Reading an antibody interface on a DUF3892 protein

The starting design is an antibody Fv modelled against a DUF3892 domain-containing protein from Sphingobacteriaceae. All structures and outcomes here are computed predictions, untested by experiment.

Target: MASYQVFCITKPNANSSHEHITHIGYYDAKTKVIIPVQAAIRRIDANPSEFYVQVGGEKAYVTVVRTKDHAPYIKTIPDGTKRDNLLSLERC

Starting design: VH: QVQLVQSGAEVKKPGSSVKVSCKASGYTLTDFVMHWVRQAPGQGLEWIGYIRPEVGVTEYNQKFKDKATITADESTNTAYMELSSLRSEDTAVYYCARGTVFFDYWGQGTLVTVSS VL: DIQMTQSPSTLSASVGDRVTITCSASSSIDSVHWYQQKPGKAPKLLIYTTNKLQSGVPARFSGSGSGTEFTLTISSLQPDDFATYYCHQKSNSSATFGQGTKVEVK

Backbone model:
């Protein structure tokens, strides 16, 4: 089962947090594909391994965070001691 | 243990080309972006470009767009950079470096000397 | 392209000194990464994403900053720390390095 590596994100400014990510980018073969975060959320809900980030040594799958105080947003699944690398990606 | 081992030093005449190899071990080449960086004698680091080996997509610093060609061979876990139309100002140490955002492992460097 | 300017270009220091190196970006960037390079050797990653310490790097190294101004600090310089230091950013598909800061014996 293939997963797509996210290589870029769109956010309003350099200091924006996860809840302000508006788009993610990945390659389907050589085609650059940029989708809204809402479309990414629907695909992650259907397949939890759909998207990942790999900045360090391990894959970090992208997950959906749902709280009562904010619209759903995405972040990577932290392992015990490792950090979320989604915000360190380049901008689309 | 991650290691990047580059091919040996080259001495080339102006107008010729050179192909530098970077063999990865301790990880699968297609899992990470591979960058190439040069350092002329006594100078700083200058980014050349990268390949995303999983998909074969390359990007280049505009300065090197007509100079460098970056490739990868998944079957040998090796990345390559070819430099064409060599000039004396291309004399430098050339590094491969692994990483998507930051470069966590570097090759040992390959000295390319271009002289008449 | 975003240009990275380091200061100072050369820094004379003694063992035990607190050393601060700055890196200024021509426009706002998300983060910087810091590398150490000794003569005849490849660069080595020290700090990634502005303030995160790479595995195996001594705790005397730290990073900070945001926007256009970033710093690398060595809290108590050791003999092994005499080297050249580079900042680096990748906020789009291209990457840029600062020109380097040589830390040498006073």
């Amino acid at each position: 089962m293939a997963s797509y590596q996210v290589f870029c994100i769109t956010k309003p400014n350099a200091n924006s947090s996860h809840e302000h990510i508006t788009h993610i980018g990945y390659y389907d073969a050589k085609t650059k594909v940029i989708i809204p975060v809402q479309a990414a959320i629907r695909r992650i809900d259907a397949n939890p391994s759909e998207f990942y980030v790999q900045v360090g040594g391990e894959k970090a799958y992208v997950t959906v965070v749902r709280t009562k105080d904010h619209a759903p947003y995405i972040k990577t699944i932290p392992d015990g001691t490792k950090r979320d690398n989604l915000l360190s990606l380049e901008r689309c | 243990q991650v290691q990047l081992v580059q091919s040996g030093a080259e001495v080339k005449k102006p107008g010729s080309s050179v192909k530098v190899s970077c063999k990865a071990s301790g990880y699968t080449l297609t899992d990470f972006v591979m960058h190439w960086v040069r350092q002329a004698p006594g100078q700083g680091l200058e980014w050349i470009g990268y390949i995303r080996p999983e998909v074969g997509v390359t990007e280049y610093n505009q300065k090197f767009k007509d100079k460098a060609t970056i490739t990868a061979d998944e079957s040998t876990n090796t990345a390559y950079m070819e430099l064409s139309s060599l000039r004396s100002e291309d004399t430098a140490v050339y590094y491969c470096a692994r990483g998507t955002v930051f470069f966590d492992y570097w090759g040992q460097g390959t000295l390319v000397t271009v002289s008449s | 392209d975003i240009q990275m300017t380091q200061s100072p270009s050369t820094l004379s220091a003694s063992v035990g000194d607190r050393v601060t190196i700055t890196c200024s970006a021509s426009s706002s960037i998300d983060s910087v990464h810091w590398y150490q390079q000794k003569p005849g050797k490849a660069p080595k990653l020290l700090i990634y994403t502005t303030n995160k310490l790479q595995s195996g790097v001594p705790a005397r190294f730290s990073g900070s900053g945001s926007g256009t101004e970033f710093t690398l600090t060595i809290s108590s310089l050791q003999p092994d720390d005499f080297a050249t230091y580079y900042c680096h950013q990748k906020s789009n598909s291209s990457a840029t390095f600062g020109q380097g800061t040589k830390v040498e014996v006073k």

Numbering is sequential along each chain, and residues labelled VH or VL belong to the binder. VH CDR-H2 lies against target F7, Y27, A29 and K30, while CDR-H1 and CDR-H3 meet the target loop from Q54 to G57. VL forms salt bridges with target E90 and R91, near the C-terminus. Each mutant is made from the running best, initially this design, and compared with it.

Problem. VH V55 in CDR-H2 rests against target Y27 and A29. VL D30 in CDR-L1 touches target A14 and pairs with R91. After VH V55L/VL D30G, how well does this binder bind?

Solution. Probably far less well than before. No reliable pose emerges. Glycine cannot keep the salt bridge and leucine may crowd its site, but their effects cannot be separated.

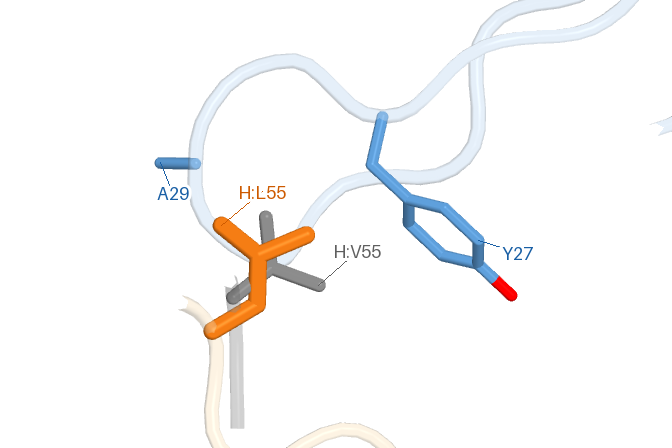
VH V55L beside target Y27 and A29, with the old side chain gray, the new one orange and target residues blue. Throughout, dashed lines are the polar contacts of just the one model drawn; the text goes by what most predictions agree on, which may be fewer bonds.

Problem. VH V101 in CDR-H3 contacts target V55 and L89. What is the expected effect of VH V101S?

Solution. It is expected to diminish binding, and the complex is no longer modelled with confidence. Small, polar serine is probably a poor partner for these hydrophobic side chains.

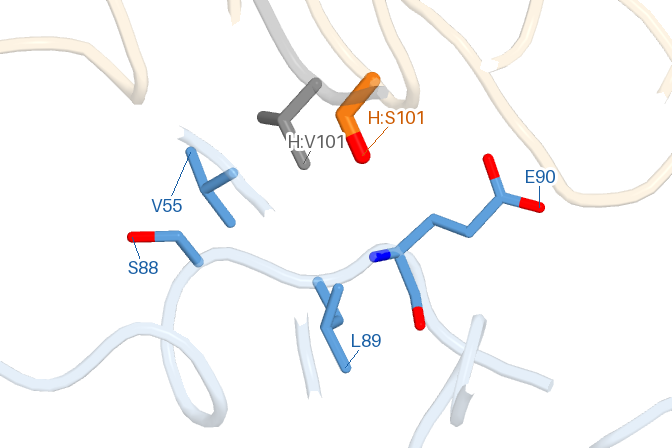
VH V101S with target V55, S88, L89 and E90.

Problem. VH F102 in CDR-H3 leans on target V55, and VL S91 in CDR-L3 grazes target E90. Does VH F102Y/VL S91D outperform the running best?

Solution. No, it is predicted to underperform badly, with no dependable pose. The aspartate may repel target E90, or the added hydroxyl may suit a hydrophobic contact poorly.

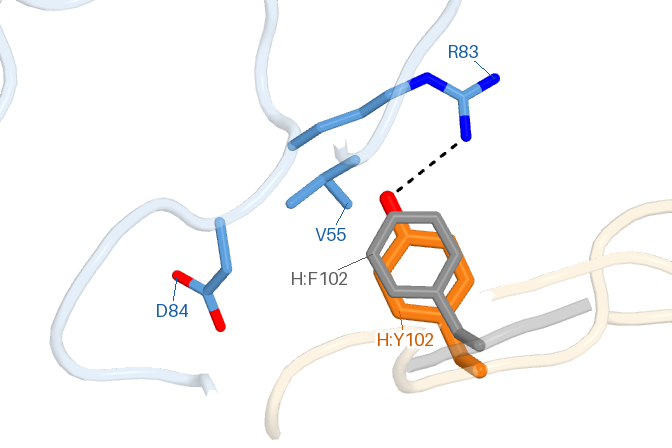
VH F102Y with target V55, R83 and D84.

Problem. VH R52 in CDR-H2 lies against target F7 and Y27. In CDR-L3, VL K90 forms a salt bridge with target E90, which VL N92 only brushes. How well does VH R52H/VL K90I/VL N92T bind?

Solution. Probably much less well, and its placement is uncertain. Losing either arginine's reach to the aromatic rings or lysine's charge could account for this.

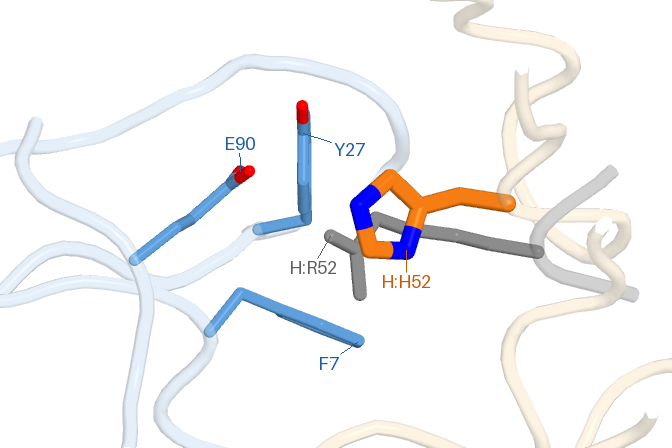
VH R52H with target F7, Y27 and E90.

Problem. VL Q54 in CDR-L2 has no lasting target contact, and VL N92 only brushes target E90. What should VL Q54W/N92I do to binding?

Solution. It is expected to enhance binding and becomes the running best. VL I92 settles against target F7 and C8, and its backbone hydrogen-bonds to E90. VL W54 just reaches target R83. VL K90 fits closer to target E90, though VH T100 loses a hydrogen bond to the target Q54 backbone. Isoleucine's hydrophobic contacts look the likelier source of the gain, but neither replacement is tested alone.

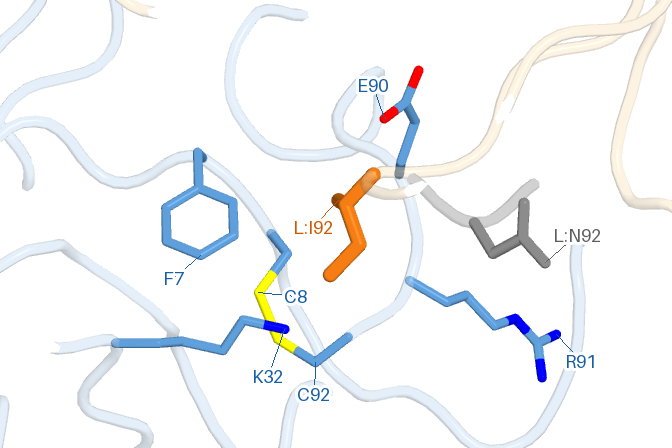
VL N92I with target F7, C8, K32, E90, R91 and C92, the old binder laid onto the new pose.

Problem. VH V57 in CDR-H2 touches target Y27 and K30, and VL I92 holds its new contacts with target F7, C8 and E90. Is VH V57I/VL I92S an improvement?

Solution. No, it is predicted to underperform. VH I57 keeps the same partners, whereas VL S92 retains only a faint touch on target E90. VH T100 regains its hydrogen bond, but VH D31, VL D30 and VL K90 lose packing. The pattern suggests that VL 92 benefits from hydrophobic bulk.

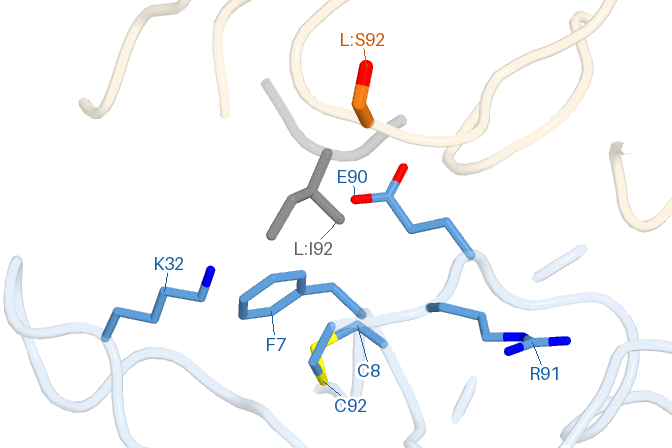
VL I92S with target F7, C8, K32, E90, R91 and C92.

Problem. VH F32 in CDR-H1 covers target Q54, V55 and G56, VH F102 meets target V55, and VL D30 pairs with target R91. How well does VH F32L/VH F102I/VL D30G bind?

Solution. Probably far less well than before, with no trustworthy pose. The aromatic faces on the target loop and the salt bridge go together, so any of these losses could matter.

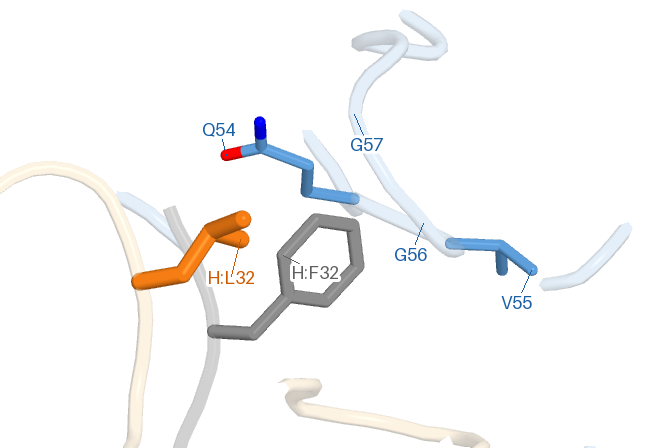
VH F32L with target Q54, V55, G56 and G57.

Problem. VH T100 in CDR-H3 now only skims target Q5, Q54 and E90. What is the expected effect of VH T100N?

Solution. It is expected to enhance binding and is carried forward. VH N100 hydrogen-bonds to target Q5 and the Q54 backbone. Its amide reaches farther than threonine's hydroxyl and can both donate and accept, which probably suits this polar spot.

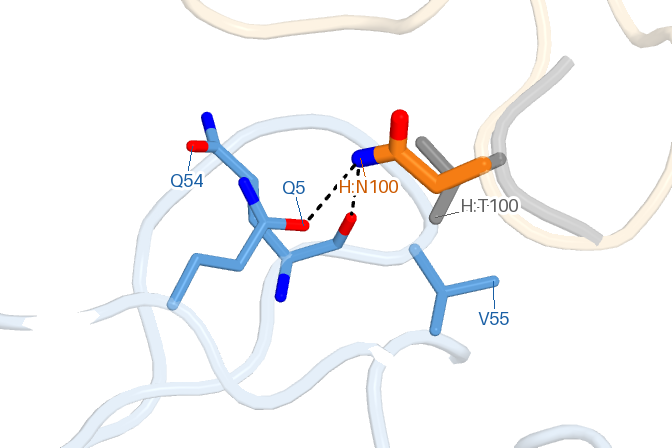
VH T100N with target Q5, Q54 and V55.

Problem. VH D31 in CDR-H1 rests on target Q54, VH F102 contacts target V55, and VL S91 grazes target E90. Does VH D31N/VH F102L/VL S91K beat the running best?

Solution. No, the prediction is that it falls short. VH N31 makes only light contact, VH L102 still meets target V55, and VL K91 forms no salt bridge with target E90. VL I92 gains contact with target C8. These modest changes do not identify a cause.

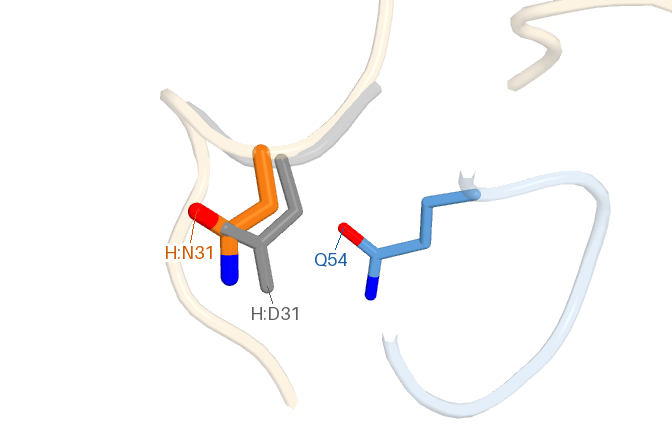
VH D31N with target Q54.

Problem. VL D30 lies against target A14 and R91, forming a salt bridge with the latter. After VL D30N, how well does this binder bind?

Solution. Probably far less well. VL N30 merely brushes target A14, L89, E90 and R91. VL W54 and VL K90 lose packing, although VL I92 picks up target C92. Asparagine is nearly aspartate's shape, so the lost charge is the likely cause, consistent with both mutants containing VL D30G.

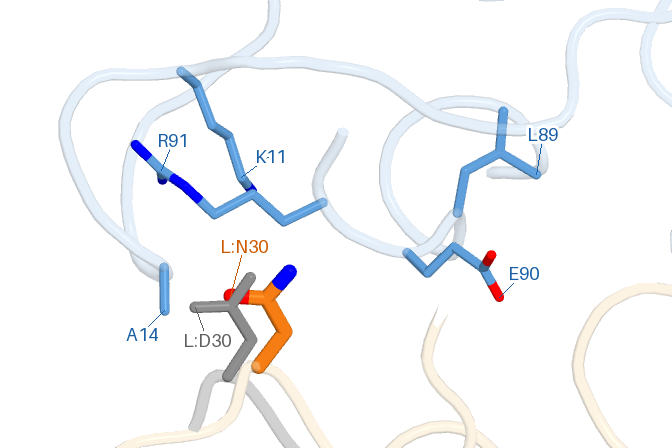
VL D30N with target K11, A14, L89, E90 and R91.

Problem. VH R52 contacts target F7 and Y27, and VH V57 contacts target Y27 and K30. What should VH R52Y/V57I do to binding?

Solution. It is expected to diminish binding sharply, and no convincing pose is found. VH I57 kept its contacts in an earlier mutant, so suspicion falls on tyrosine, whose rigid ring may not fit where flexible arginine does.

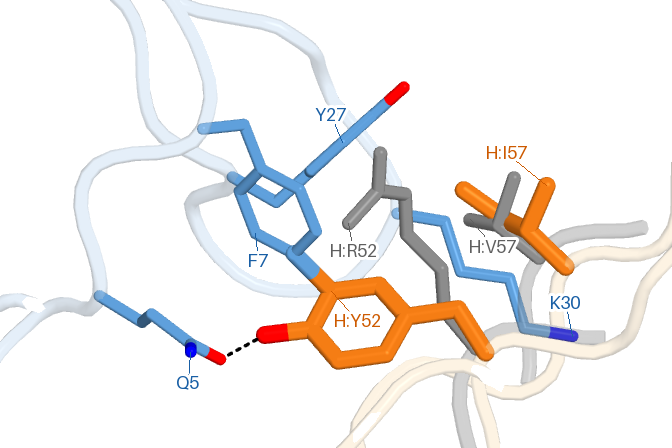
VH R52Y/V57I with target Q5, F7, Y27 and K30.

Problem. VH D31 touches target Q54, VH F32 covers target Q54 and G56, and VL S91 grazes target E90. Does VH D31M/VH F32Y/VL S91P outperform the running best?

Solution. No, it is predicted to do far worse. VH Y32 hydrogen-bonds to target Q54 and the G57 backbone, while VH M31 and VL P91 make little contact. The pose shifts, bringing salt bridges from VH R52 to target E90 and from VL D30 to target K11. However, VL K90 loses its bridge, and VH V57 and VL D30 lose packing. The new polar contacts apparently do not repay the disturbance.

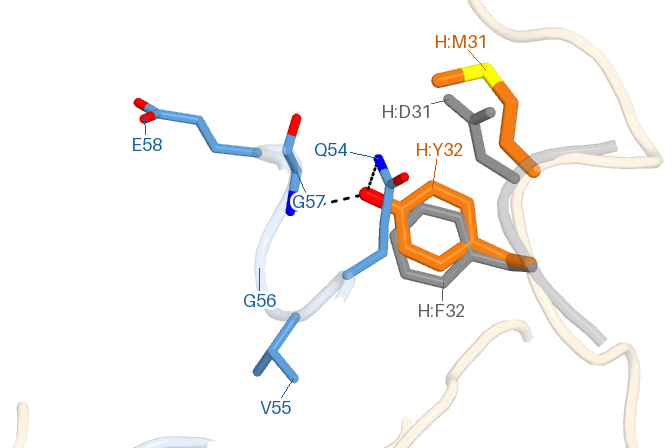
VH D31M/F32Y with target Q54, V55, G56, G57 and E58.

Problem. VH D31 rests on target Q54. How well does the binder bind with VH D31N alone?

Solution. Probably about as well as before, so the running best stands. VH N31 lightly touches target Q5 and Q54, and VL I92 gains target C92. This charge seems dispensable, which points to VH F102L, VL S91K or the combination for the earlier decline.

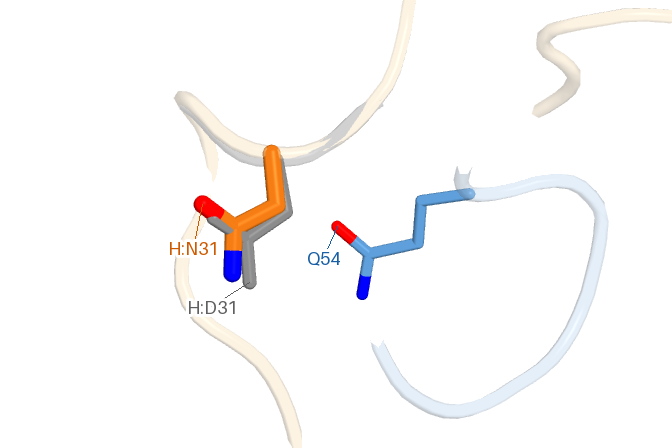
VH D31N with target Q54.

Problem. VH R52 lies against target F7 and Y27, and VH N100 hydrogen-bonds to target Q5 and Q54. What is the expected effect of VH R52G/N100M?

Solution. It is expected to diminish binding greatly, leaving the pose unresolved. Glycine offers the rings no side chain and methionine cannot reproduce the amide's bonds, so both may contribute.

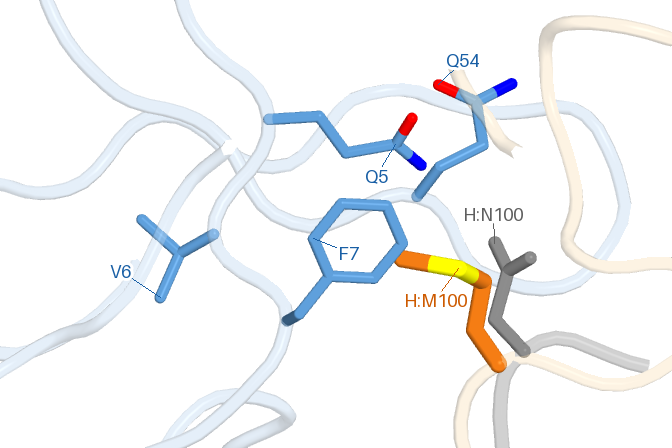
VH N100M with target Q5, V6, F7 and Q54.

Problem. VH R98 in CDR-H3 and VL S31 in CDR-L1 have no persistent target contact, and VL T49 in CDR-L2 skims target S88. Does VH R98K/VL S31R/VL T49L outperform the running best?

Solution. Yes, it is predicted to do so, and all three replacements are kept. VL R31 hydrogen-bonds to the backbone of target L87, S88 and L89, despite the like charge of target K11 nearby. VL L49 sits against target S88, while VH K98 still makes no steady contact. VL I92 gains target C92, and VH V101 loses target L89. Arginine plausibly satisfies carbonyls at the end of the short target helix, though its share is not isolated.

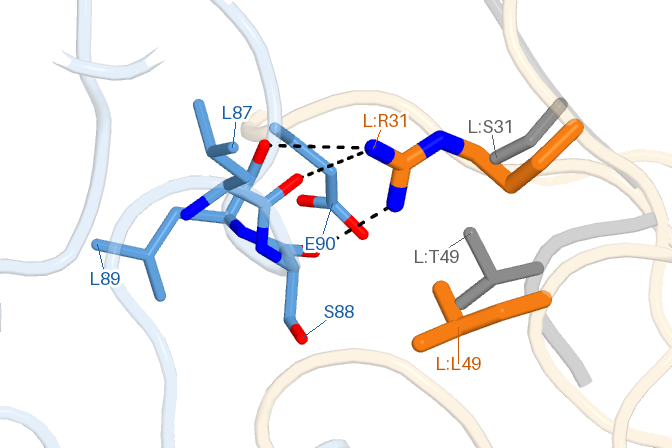
VL S31R/T49L with target L87, S88, L89 and E90.

This mutant is the overall best, carrying VH R98K/T100N and VL S31R/T49L/Q54W/N92I. Its interface is modelled with confidence, and it is predicted to bind far better than the start.

Final design: VH: QVQLVQSGAEVKKPGSSVKVSCKASGYTLTDFVMHWVRQAPGQGLEWIGYIRPEVGVTEYNQKFKDKATITADESTNTAYMELSSLRSEDTAVYYCAKGNVFFDYWGQGTLVTVSS VL: DIQMTQSPSTLSASVGDRVTITCSASSSIDRVHWYQQKPGKAPKLLIYLTNKLWSGVPARFSGSGSGTEFTLTISSLQPDDFATYYCHQKSISSATFGQGTKVEVK

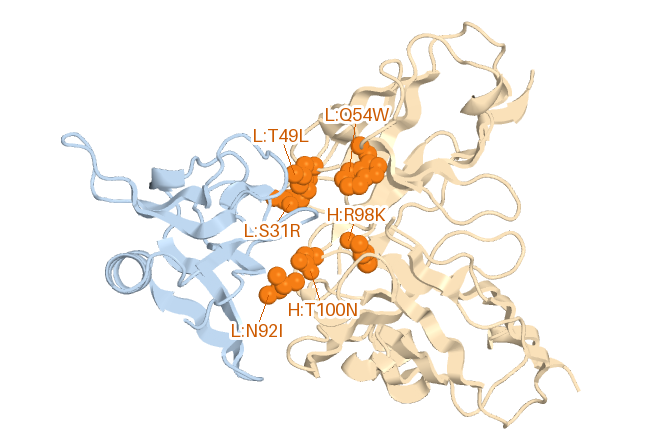
The final complex, with the target pale blue, the binder pale orange and side chains that differ from the start as orange spheres.

The predictions favor an acidic VL D30 facing target R91, a hydrophobic VH V101 against target V55, and an amide at VH 100 for target Q5 and Q54. Single replacements support each of these.

On the less direct evidence of combined replacements, they favor VH R52 against target F7 and Y27, phenylalanines at VH 32 and 102 on the target loop around V55, and a basic VL K90 for target E90. They also favor hydrophobic VL I92 beside target F7, with VL R31 and L49 at target L87 to L89. The valines at VH 55 and 57 complete the contact around target Y27.

The changes to avoid, in these models, are neutralizing VL D30 and putting small polar residues at VH 101 or VL 92. Replacing VH R52 or either phenylalanine looks risky, as do extra hydrogen bonds that come with a shifted pose.